# Designing a minibinder for a FAS1 domain-containing protein

The target is a FAS1 domain-containing protein from Synechococcus elongatus.

Target sequence: MHFSSLFKGALVSTLVLSPMLGLMPAQAEMNKPNKSSTETTKIKTSQQAQTSILDIAKSNENFSTLVAAFQAAGLEEVLASNGQFTVFAPTNEAFAKLPQGQLEELLKPENKAQLVSLLTYHAVPSAIASTAIQPGTITTVEGRSLQLSIADSKLKVNDATVLATDIQASNGVIHVVDSVIIPMAQ

Starting binder sequence: ELEERFRRAMRRFLRLIRRRFRGNPDEFNRLRFLAKVYYANFRKAKDPEEAREYLEAFLRFAEDYLRR

Predicted structure:
Amino acid sequence: MHFSSLFKGALVSTLVLSPMLGLMPAQAEMNKPNKSSTETTKIKTSQQAQTSILDIAKSNENFSTLVAAFQAAGLEEVLASNGQFTVFAPTNEAFAKLPQGQLEELLKPENKAQLVSLLTYHAVPSAIASTAIQPGTITTVEGRSLQLSIADSKLKVNDATVLATDIQASNGVIHVVDSVIIPMAQ
Amino acid sequence: ELEERFRRAMRRFLRLIRRRFRGNPDEFNRLRFLAKVYYANFRKAKDPEEAREYLEAFLRFAEDYLRR
């Protein structure tokens, strides 16, 4: 009995479907206290609530490499399933920073376990909005921790810099990163 | 045949971790996520030998966790 309140509140964002406060906070306090914040957030929030993390990744060409990796690792069904997850999603450019040949090696069937480990290291088993991210550690689906920090006013996850936050999905949240997040040695 | 073994093992595992991690929903959700990954790969196995390998990997994963 929550989804109906979820879809309200839309300004320009989304009227059919969307937020009084849930995701609204993201739109409401946007330093536009000034004039008409023709806030489309409400509409987007409602629409995003119907679209899974997998669907969002597949609809954005900047994640085509990530989607291919999800497919090779057999993660599609899981990322489309019900739940609340956070995914730190590397862009295609982020994958291009890997040493040459490394991505191709990871995609080989014999390396599937390593690929699953790497990809589940980018997933957290709860939905974490950027406003809830604090410096410290957080445990990934893979089981090892991510180090969250702030450097030069930018949120960092291990050595990766977060490029965009709070892409809402029906089963969680996506944060975009500028490089593949590598587990720390040990 | 292998499918029924996997489903039975999966149901048992999920039931046990729900009880064991009742106060720790993140850990329950993490283990459930991983179990679903094993199952998805099992279902996509090309032949019975590969499927058996995924089943055995899942069983090892489950034992490593539940015996702790």

Every structure and binding outcome described here is a computed prediction, with no measurement behind it.

## 1. Aspartate in place of Tyr54

Tyr54, in the binder's third helix, just grazes the target's Lys112. What does aspartate do in its place?

Computed binding goes down, and the starting design stays. Asp54 finds no lasting partner, and the binder shifts on the target. An acid might seem a natural match for lysine, but no salt bridge appears, and this position may suit an uncharged side chain better.

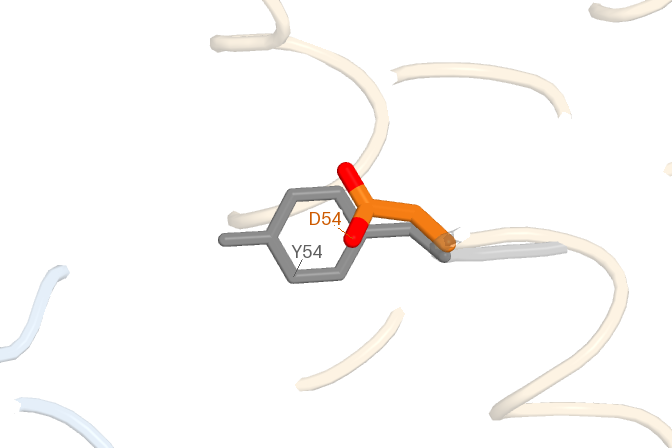
Aspartate in place of Tyr54, with the old binder overlaid on the new pose and no target residue near enough to draw; close-ups show old side chains in gray, new ones in orange and target residues in blue. Dashes in these pictures mark polar contacts in a single prediction; the text goes by what most predictions agree on, which may be fewer bonds.

## 2. Arginine in place of Tyr39

Binder Tyr39 lies in the second helix and makes no sustained contact with the target. How does arginine fare here?

The replacement is predicted to be helpful and is carried forward in the best design so far. The binder repositions, yet Arg39 has no consistent target partner either, so direct contacts do not explain the gain.

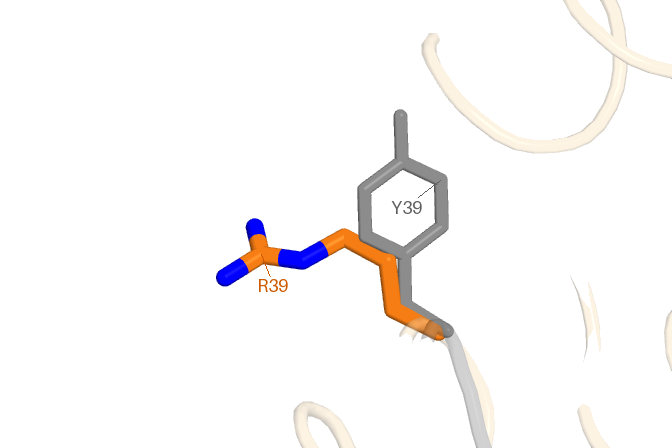
Arginine in place of Tyr39, with the old binder overlaid on the new pose and no target residue within drawing range.

## 3. Tryptophan in place of Arg68

Arg68 ends the binder chain, in a loop with no regular target contact. What happens with a large aromatic ring there?

Computed binding holds level, so Arg68 stays. The pose moves, but Trp68 does not settle against the target. A mobile chain end probably has little say in the interface.

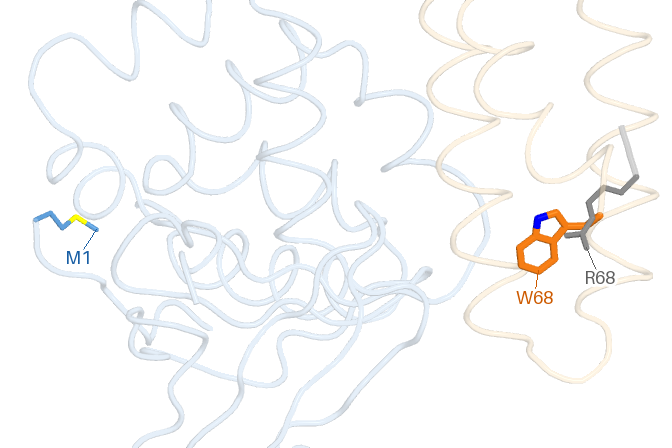
Tryptophan in place of Arg68, shown with the target's Met1.

## 4. Phenylalanine in place of Leu34

Leu34, in the binder's second helix, rests against the target's Val141. What comes of phenylalanine, a larger hydrophobic residue?

Computed binding drops sharply, and Leu34 is kept. The complex can no longer be modelled reliably, so no new contacts can be trusted. The space beside Val141 may fit a branched leucine but not a broad, rigid ring.

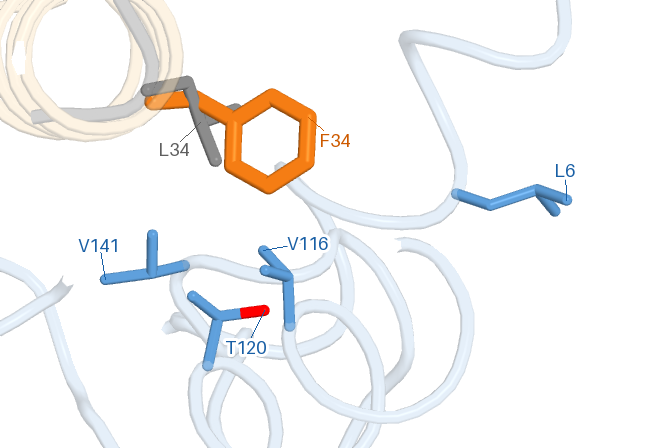
Phenylalanine in place of Leu34, with target residues Leu6, Val116, Thr120 and Val141.

## 5. Histidine in place of Arg68

How does histidine do in place of the binder's terminal Arg68, which has no settled target partner?

It is predicted to be harmless, though with no gain to carry forward. His68 also stays unengaged. As the pose adjusts, binder Arg30 loses its packing with target Gly143, and binder Ala40 with target Glu77, suggesting that these contacts can lapse at little cost.

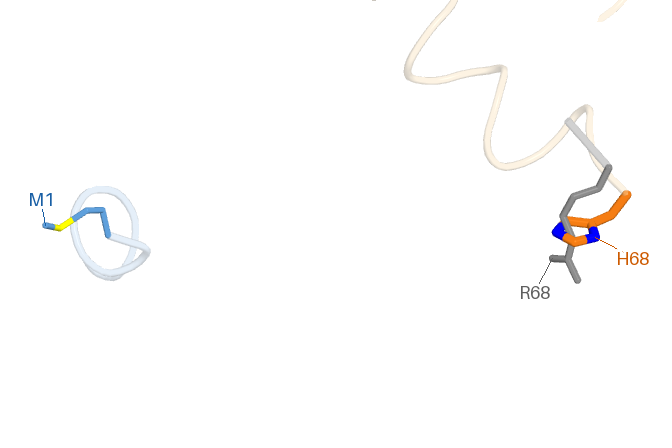
Histidine in place of Arg68, shown with the target's Met1.

## 6. Phenylalanine in place of Glu63

Glu63, in the binder's third helix, has no persistent target contact. Does exchanging its charge for a phenylalanine ring matter?

Computed binding is essentially unchanged, and Glu63 remains. The binder shifts without Phe63 gaining a partner. A hydrophobic ring presumably adds little unless it has a surface to cover.

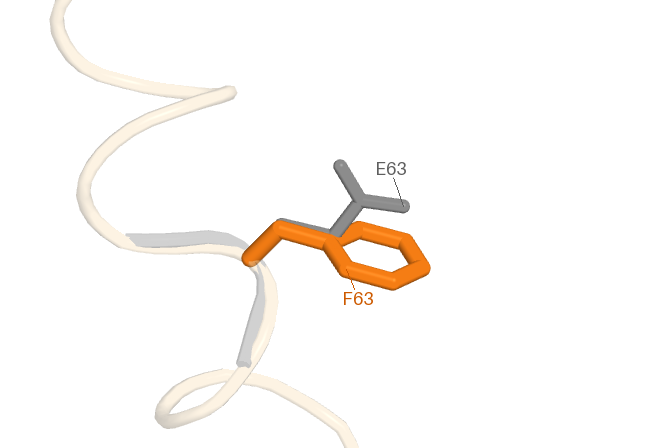
Phenylalanine in place of Glu63, with the old binder overlaid on the new pose and no target residue near enough to show.

## 7. Proline in place of Lys36

From the binder's second helix, Lys36 lies against the target's Val78 and hydrogen-bonds to its Ser81. What does proline do here?

The replacement is predicted to be severely harmful and is dropped. No dependable binding arrangement emerges. Proline lacks the backbone NH needed for helical hydrogen bonding, so it probably distorts the very helix that faces the target.

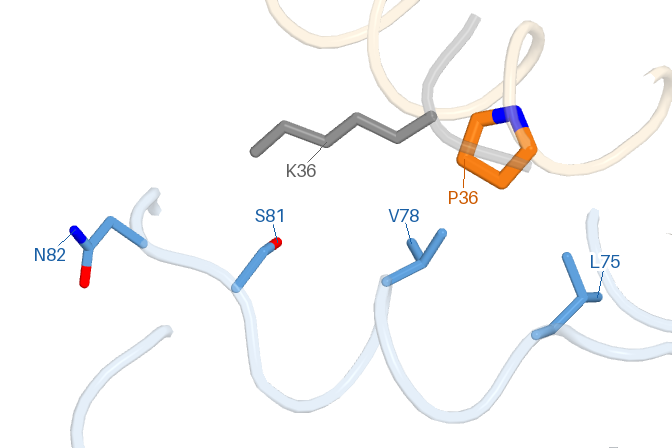
Proline in place of Lys36, with target residues Leu75, Val78, Ser81 and Asn82.

## 8. Tryptophan in place of Phe33

Binder Phe33, also in the second helix, nestles among the target's Val78, Leu79, Phe85 and Val141. How does tryptophan's larger ring system fare in this hydrophobic patch?

In the predictions it scores far below the best design so far, which keeps Phe33. The binder's placement becomes too uncertain to assign contacts. The likely reason is a close fit around phenylalanine that leaves no room for tryptophan.

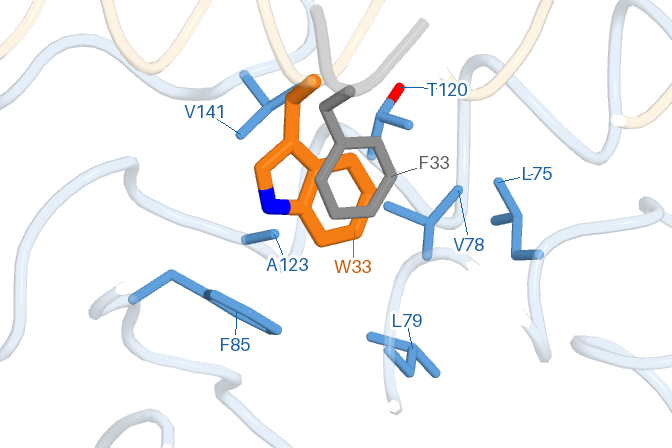
Tryptophan in place of Phe33, with target residues Leu75, Val78, Leu79, Phe85, Thr120, Ala123 and Val141.

## 9. Tyrosine in place of Phe61

Phe61, in the binder's third helix, has no stable contact with the target. What follows when tyrosine adds a hydroxyl to the ring?

Computed binding falls, so Phe61 is retained. The pose changes, and Tyr61 likewise lacks a target partner. The contacts give no explanation, though the polar hydroxyl might disturb packing within the binder.

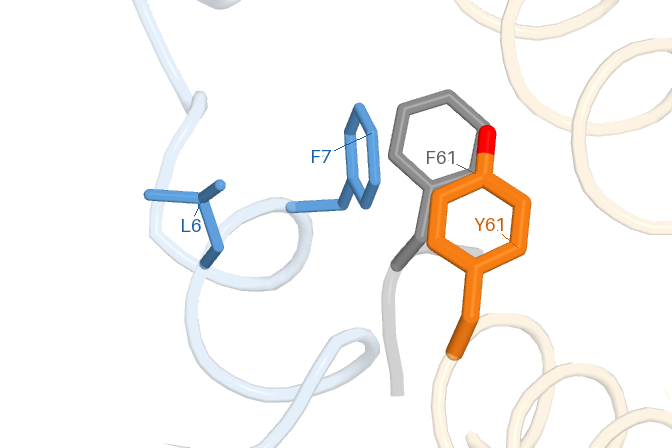
Tyrosine in place of Phe61, with the target's Leu6 and Phe7.

## 10. Asparagine in place of Glu56

Binder Glu56 is another third-helix residue without a regular target partner. What is the effect of the shorter, neutral asparagine?

The replacement is predicted to be harmless but no improvement, and Glu56 stays. Asn56 does not engage the target, and a shift in pose separates binder Arg30 from target Gly143. The charge at position 56 appears to matter little.

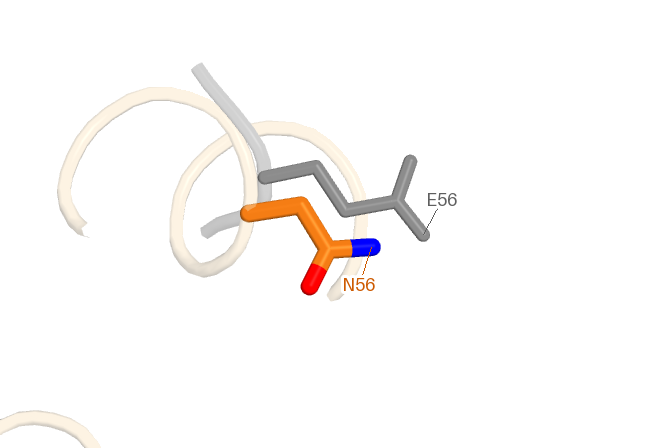
Asparagine in place of Glu56, with no target residue close enough to appear.

## 11. Alanine in place of Asp26

Early in the binder's second helix, Asp26 brushes the target's Pro125 and Ser126. What happens with alanine instead?

Computed binding declines, and Asp26 is kept. Ala26 retains only a faint touch with Pro125. In the altered pose, binder Asn29 hydrogen-bonds to the backbone of target Pro125, and binder Tyr38 meets target Phe3. Meanwhile, binder Arg30 and Ala40 lose their packing with target Gly143 and Glu77, respectively.

Those same losses cost little in trial 5, so they are an unconvincing cause. Aspartate often stabilizes the start of a helix, and that may be its role here.

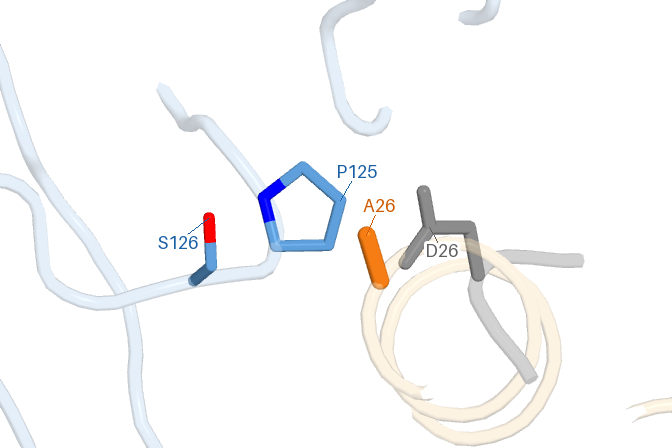
Alanine in place of Asp26, with the target's Pro125 and Ser126.

## 12. Isoleucine in place of Arg67

Arg67, at the end of the binder's third helix, makes no lasting target contact. How does hydrophobic isoleucine compare?

Computed binding stays about where it was, and the replacement is not adopted. Despite a change in pose, Ile67 finds no firm partner. Like its neighbor at position 68, it probably contributes little to the interface.

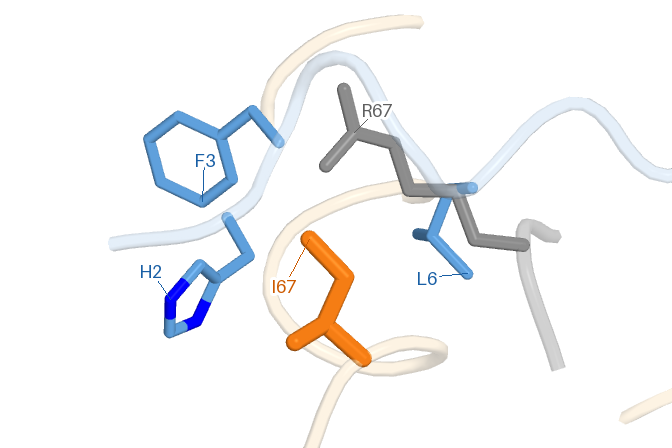
Isoleucine in place of Arg67, with the old binder overlaid on the new pose and target residues His2, Phe3 and Leu6 shown.

## 13. Leucine in place of Phe28

Phe28 belongs to the binder's second helix but has no consistent contact with the target. What does the smaller leucine do there?

It is predicted to be harmful, so Phe28 remains. Leu28 gains no target partner, the binder moves, and its Ala40 parts from target Glu77. These changes do not clearly account for the decline; perhaps the ring helps hold the binder's own helices together.

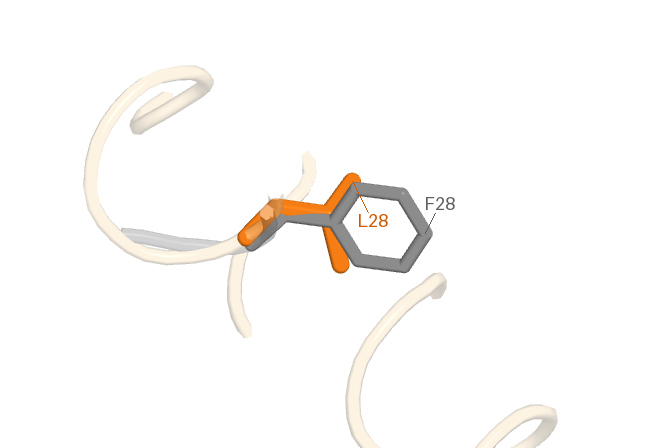
Leucine in place of Phe28, with the old binder overlaid on the new pose and no target residue in drawing range.

## 14. Lysine in place of Tyr54

In the best design so far, binder Tyr54 hydrogen-bonds to the target's Lys112. How does lysine fare at this third-helix position?

Computed binding goes down steeply, and Tyr54 stays. Lys54 makes no sustained target contact. The binder shifts, its Asn41 losing a hydrogen bond to the backbone of target Ala73 and its Ala40 leaving target Glu77, while its Asn29 gains a bond to the backbone of target Pro125.

Repulsion from Lys112 may contribute. Since aspartate also lowers computed binding, however, the broader inference is that charge of either sign suits this position poorly.

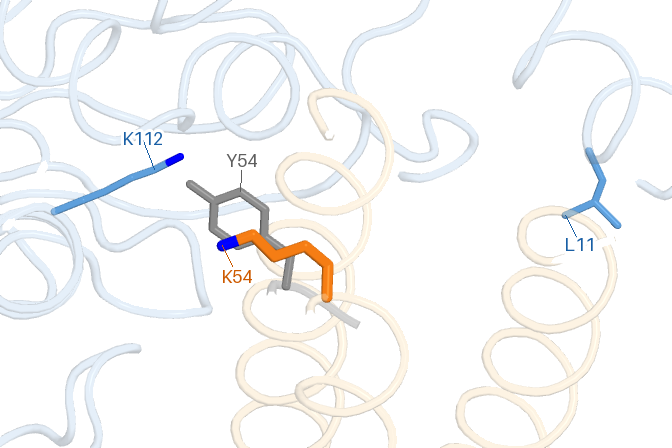
Lysine in place of Tyr54, with the target's Leu11 and Lys112.

## 15. Histidine in place of Asn41

Asn41, late in the binder's second helix, hydrogen-bonds to the target's Lys112 and to the backbone of its Ala73. What does histidine make of this site?

Computed binding goes up, and His41 joins Arg39 in the best design so far. Histidine keeps the bond to Ala73, and instead of hydrogen-bonding to Lys112 it lies against that residue and target Gly74. With the pose adjusted, binder Arg43 also gains packing with target Glu77. The ring likely helps by preserving a polar anchor while covering more of the target's surface.

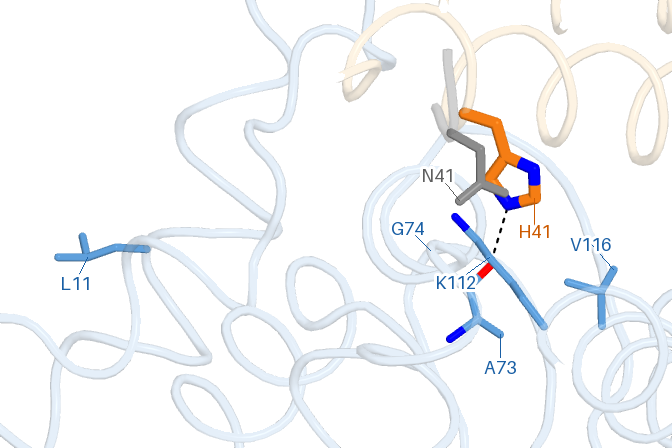
Histidine in place of Asn41, with target residues Leu11, Ala73, Gly74, Lys112 and Val116.

## 16. Leucine in place of Lys36

Binder Lys36 now leans on target Val78 and hydrogen-bonds to target Ser81 and the backbone of target Asn82. What happens with leucine, which has no polar tip?

The replacement is predicted to be harmless, but without a gain Lys36 is retained. Leu36 keeps the Val78 contact and loses the hydrogen bonds. The pose shifts, and binder Arg32 takes over the bond to Asn82, which may compensate. Set beside proline, this suggests that an intact helix and packing against Val78 matter more than lysine's charge.

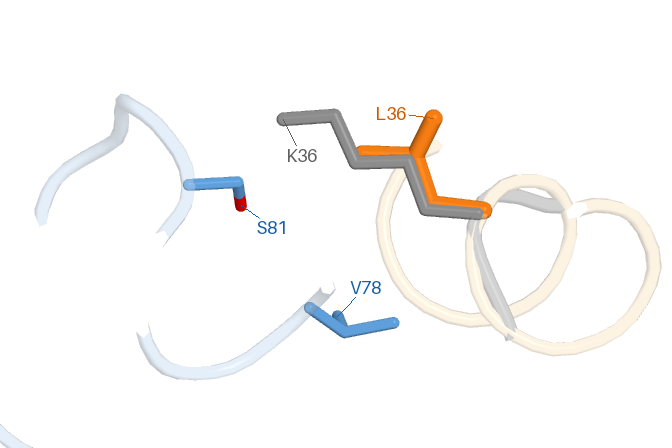
Leucine in place of Lys36, with the old binder overlaid on the new pose and the target's Val78 and Ser81 shown.

## 17. Isoleucine in place of Tyr54

With His41 present, binder Tyr54 only skims the target's Lys112. How does isoleucine do in its place?

Computed binding hardly changes, and Tyr54 stays. The binder repositions, and Ile54 has no regular target partner. Contact with Lys112 therefore seems dispensable here. Although aspartate and lysine were tried in earlier designs, the pattern suggests that position 54 prefers an uncharged, largely hydrophobic side chain.

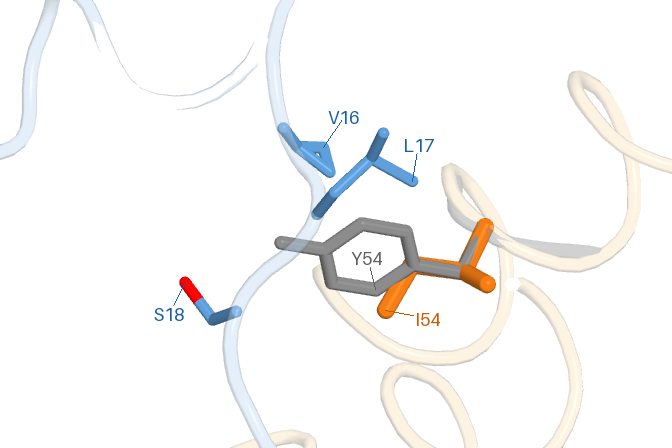
Isoleucine in place of Tyr54, with the old binder overlaid on the new pose and target residues Val16, Leu17 and Ser18 shown.

## 18. Leucine in place of Phe33

Binder Phe33 currently sits against the target's Val78, Phe85 and Val141. What comes of leucine, smaller but still hydrophobic?

In the predictions it scores below the best design so far, and Phe33 is kept. Leu33 reaches Phe85 and Val141 but not Val78. As the pose changes, binder Lys36 and Val37 also lose Val78, and Lys36 gives up its bond to the backbone of target Asn82.

New hydrogen bonds to the target backbone, from binder Asn29 to Gln84 and Pro125 and from binder Arg32 to Asn82, do not make up the difference. Leucine seems too small to span a patch for which tryptophan seems too large.

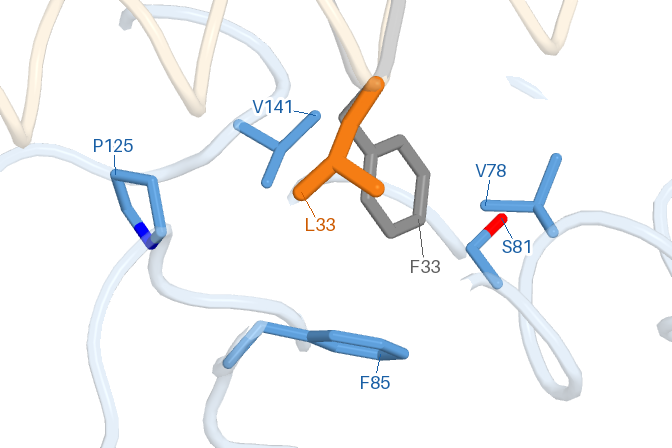
Leucine in place of Phe33, with the old binder overlaid on the new pose and target residues Val78, Ser81, Phe85, Pro125 and Val141 shown.

## The best design and what the target wants

The best design overall carries arginine in place of Tyr39 and histidine in place of Asn41. Its computed binding is far above that of the start, and its interface is modelled with confidence.

Final binder sequence: ELEERFRRAMRRFLRLIRRRFRGNPDEFNRLRFLAKVYRAHFRKAKDPEEAREYLEAFLRFAEDYLRR

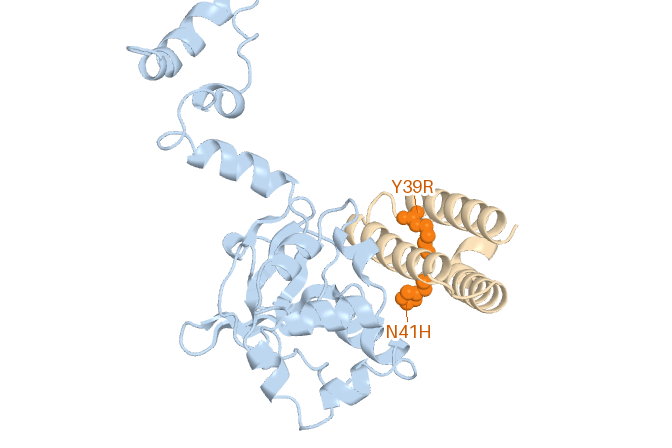
The whole final complex, with the target in pale blue, the binder in pale orange and side chains that differ from the start as orange spheres.

The predictions favor a binder whose second helix carries the interface around a closely fitted hydrophobic center. Binder Phe33 spans target Val78, Phe85 and Val141, binder Leu34 adjoins target Val141, and binder Val37 covers target Leu75 and Val78. Position 36 needs a helix-compatible side chain that reaches Val78, with lysine and leucine both serving.

At one end, binder Asn29 and Arg30 lie against target Pro125, and Arg30 also contacts target Val141 and hydrogen-bonds to its backbone. At the other, binder Ala40 and Arg43 meet target Glu77, with Arg43 forming a salt bridge. These positions, like Val37, were not varied. Histidine is favored over asparagine at binder position 41, where it bonds to the backbone of target Ala73 and rests against target Gly74 and Lys112.

Elsewhere on the binder, the predictions favor Arg39 and the retention of Asp26, Phe28 and Phe61, for reasons the contacts leave open, while positions 56, 63, 67 and 68 tolerate the replacements tried. They argue against a larger or smaller residue at 33, an aromatic ring at 34, proline at 36 and a charge at 54.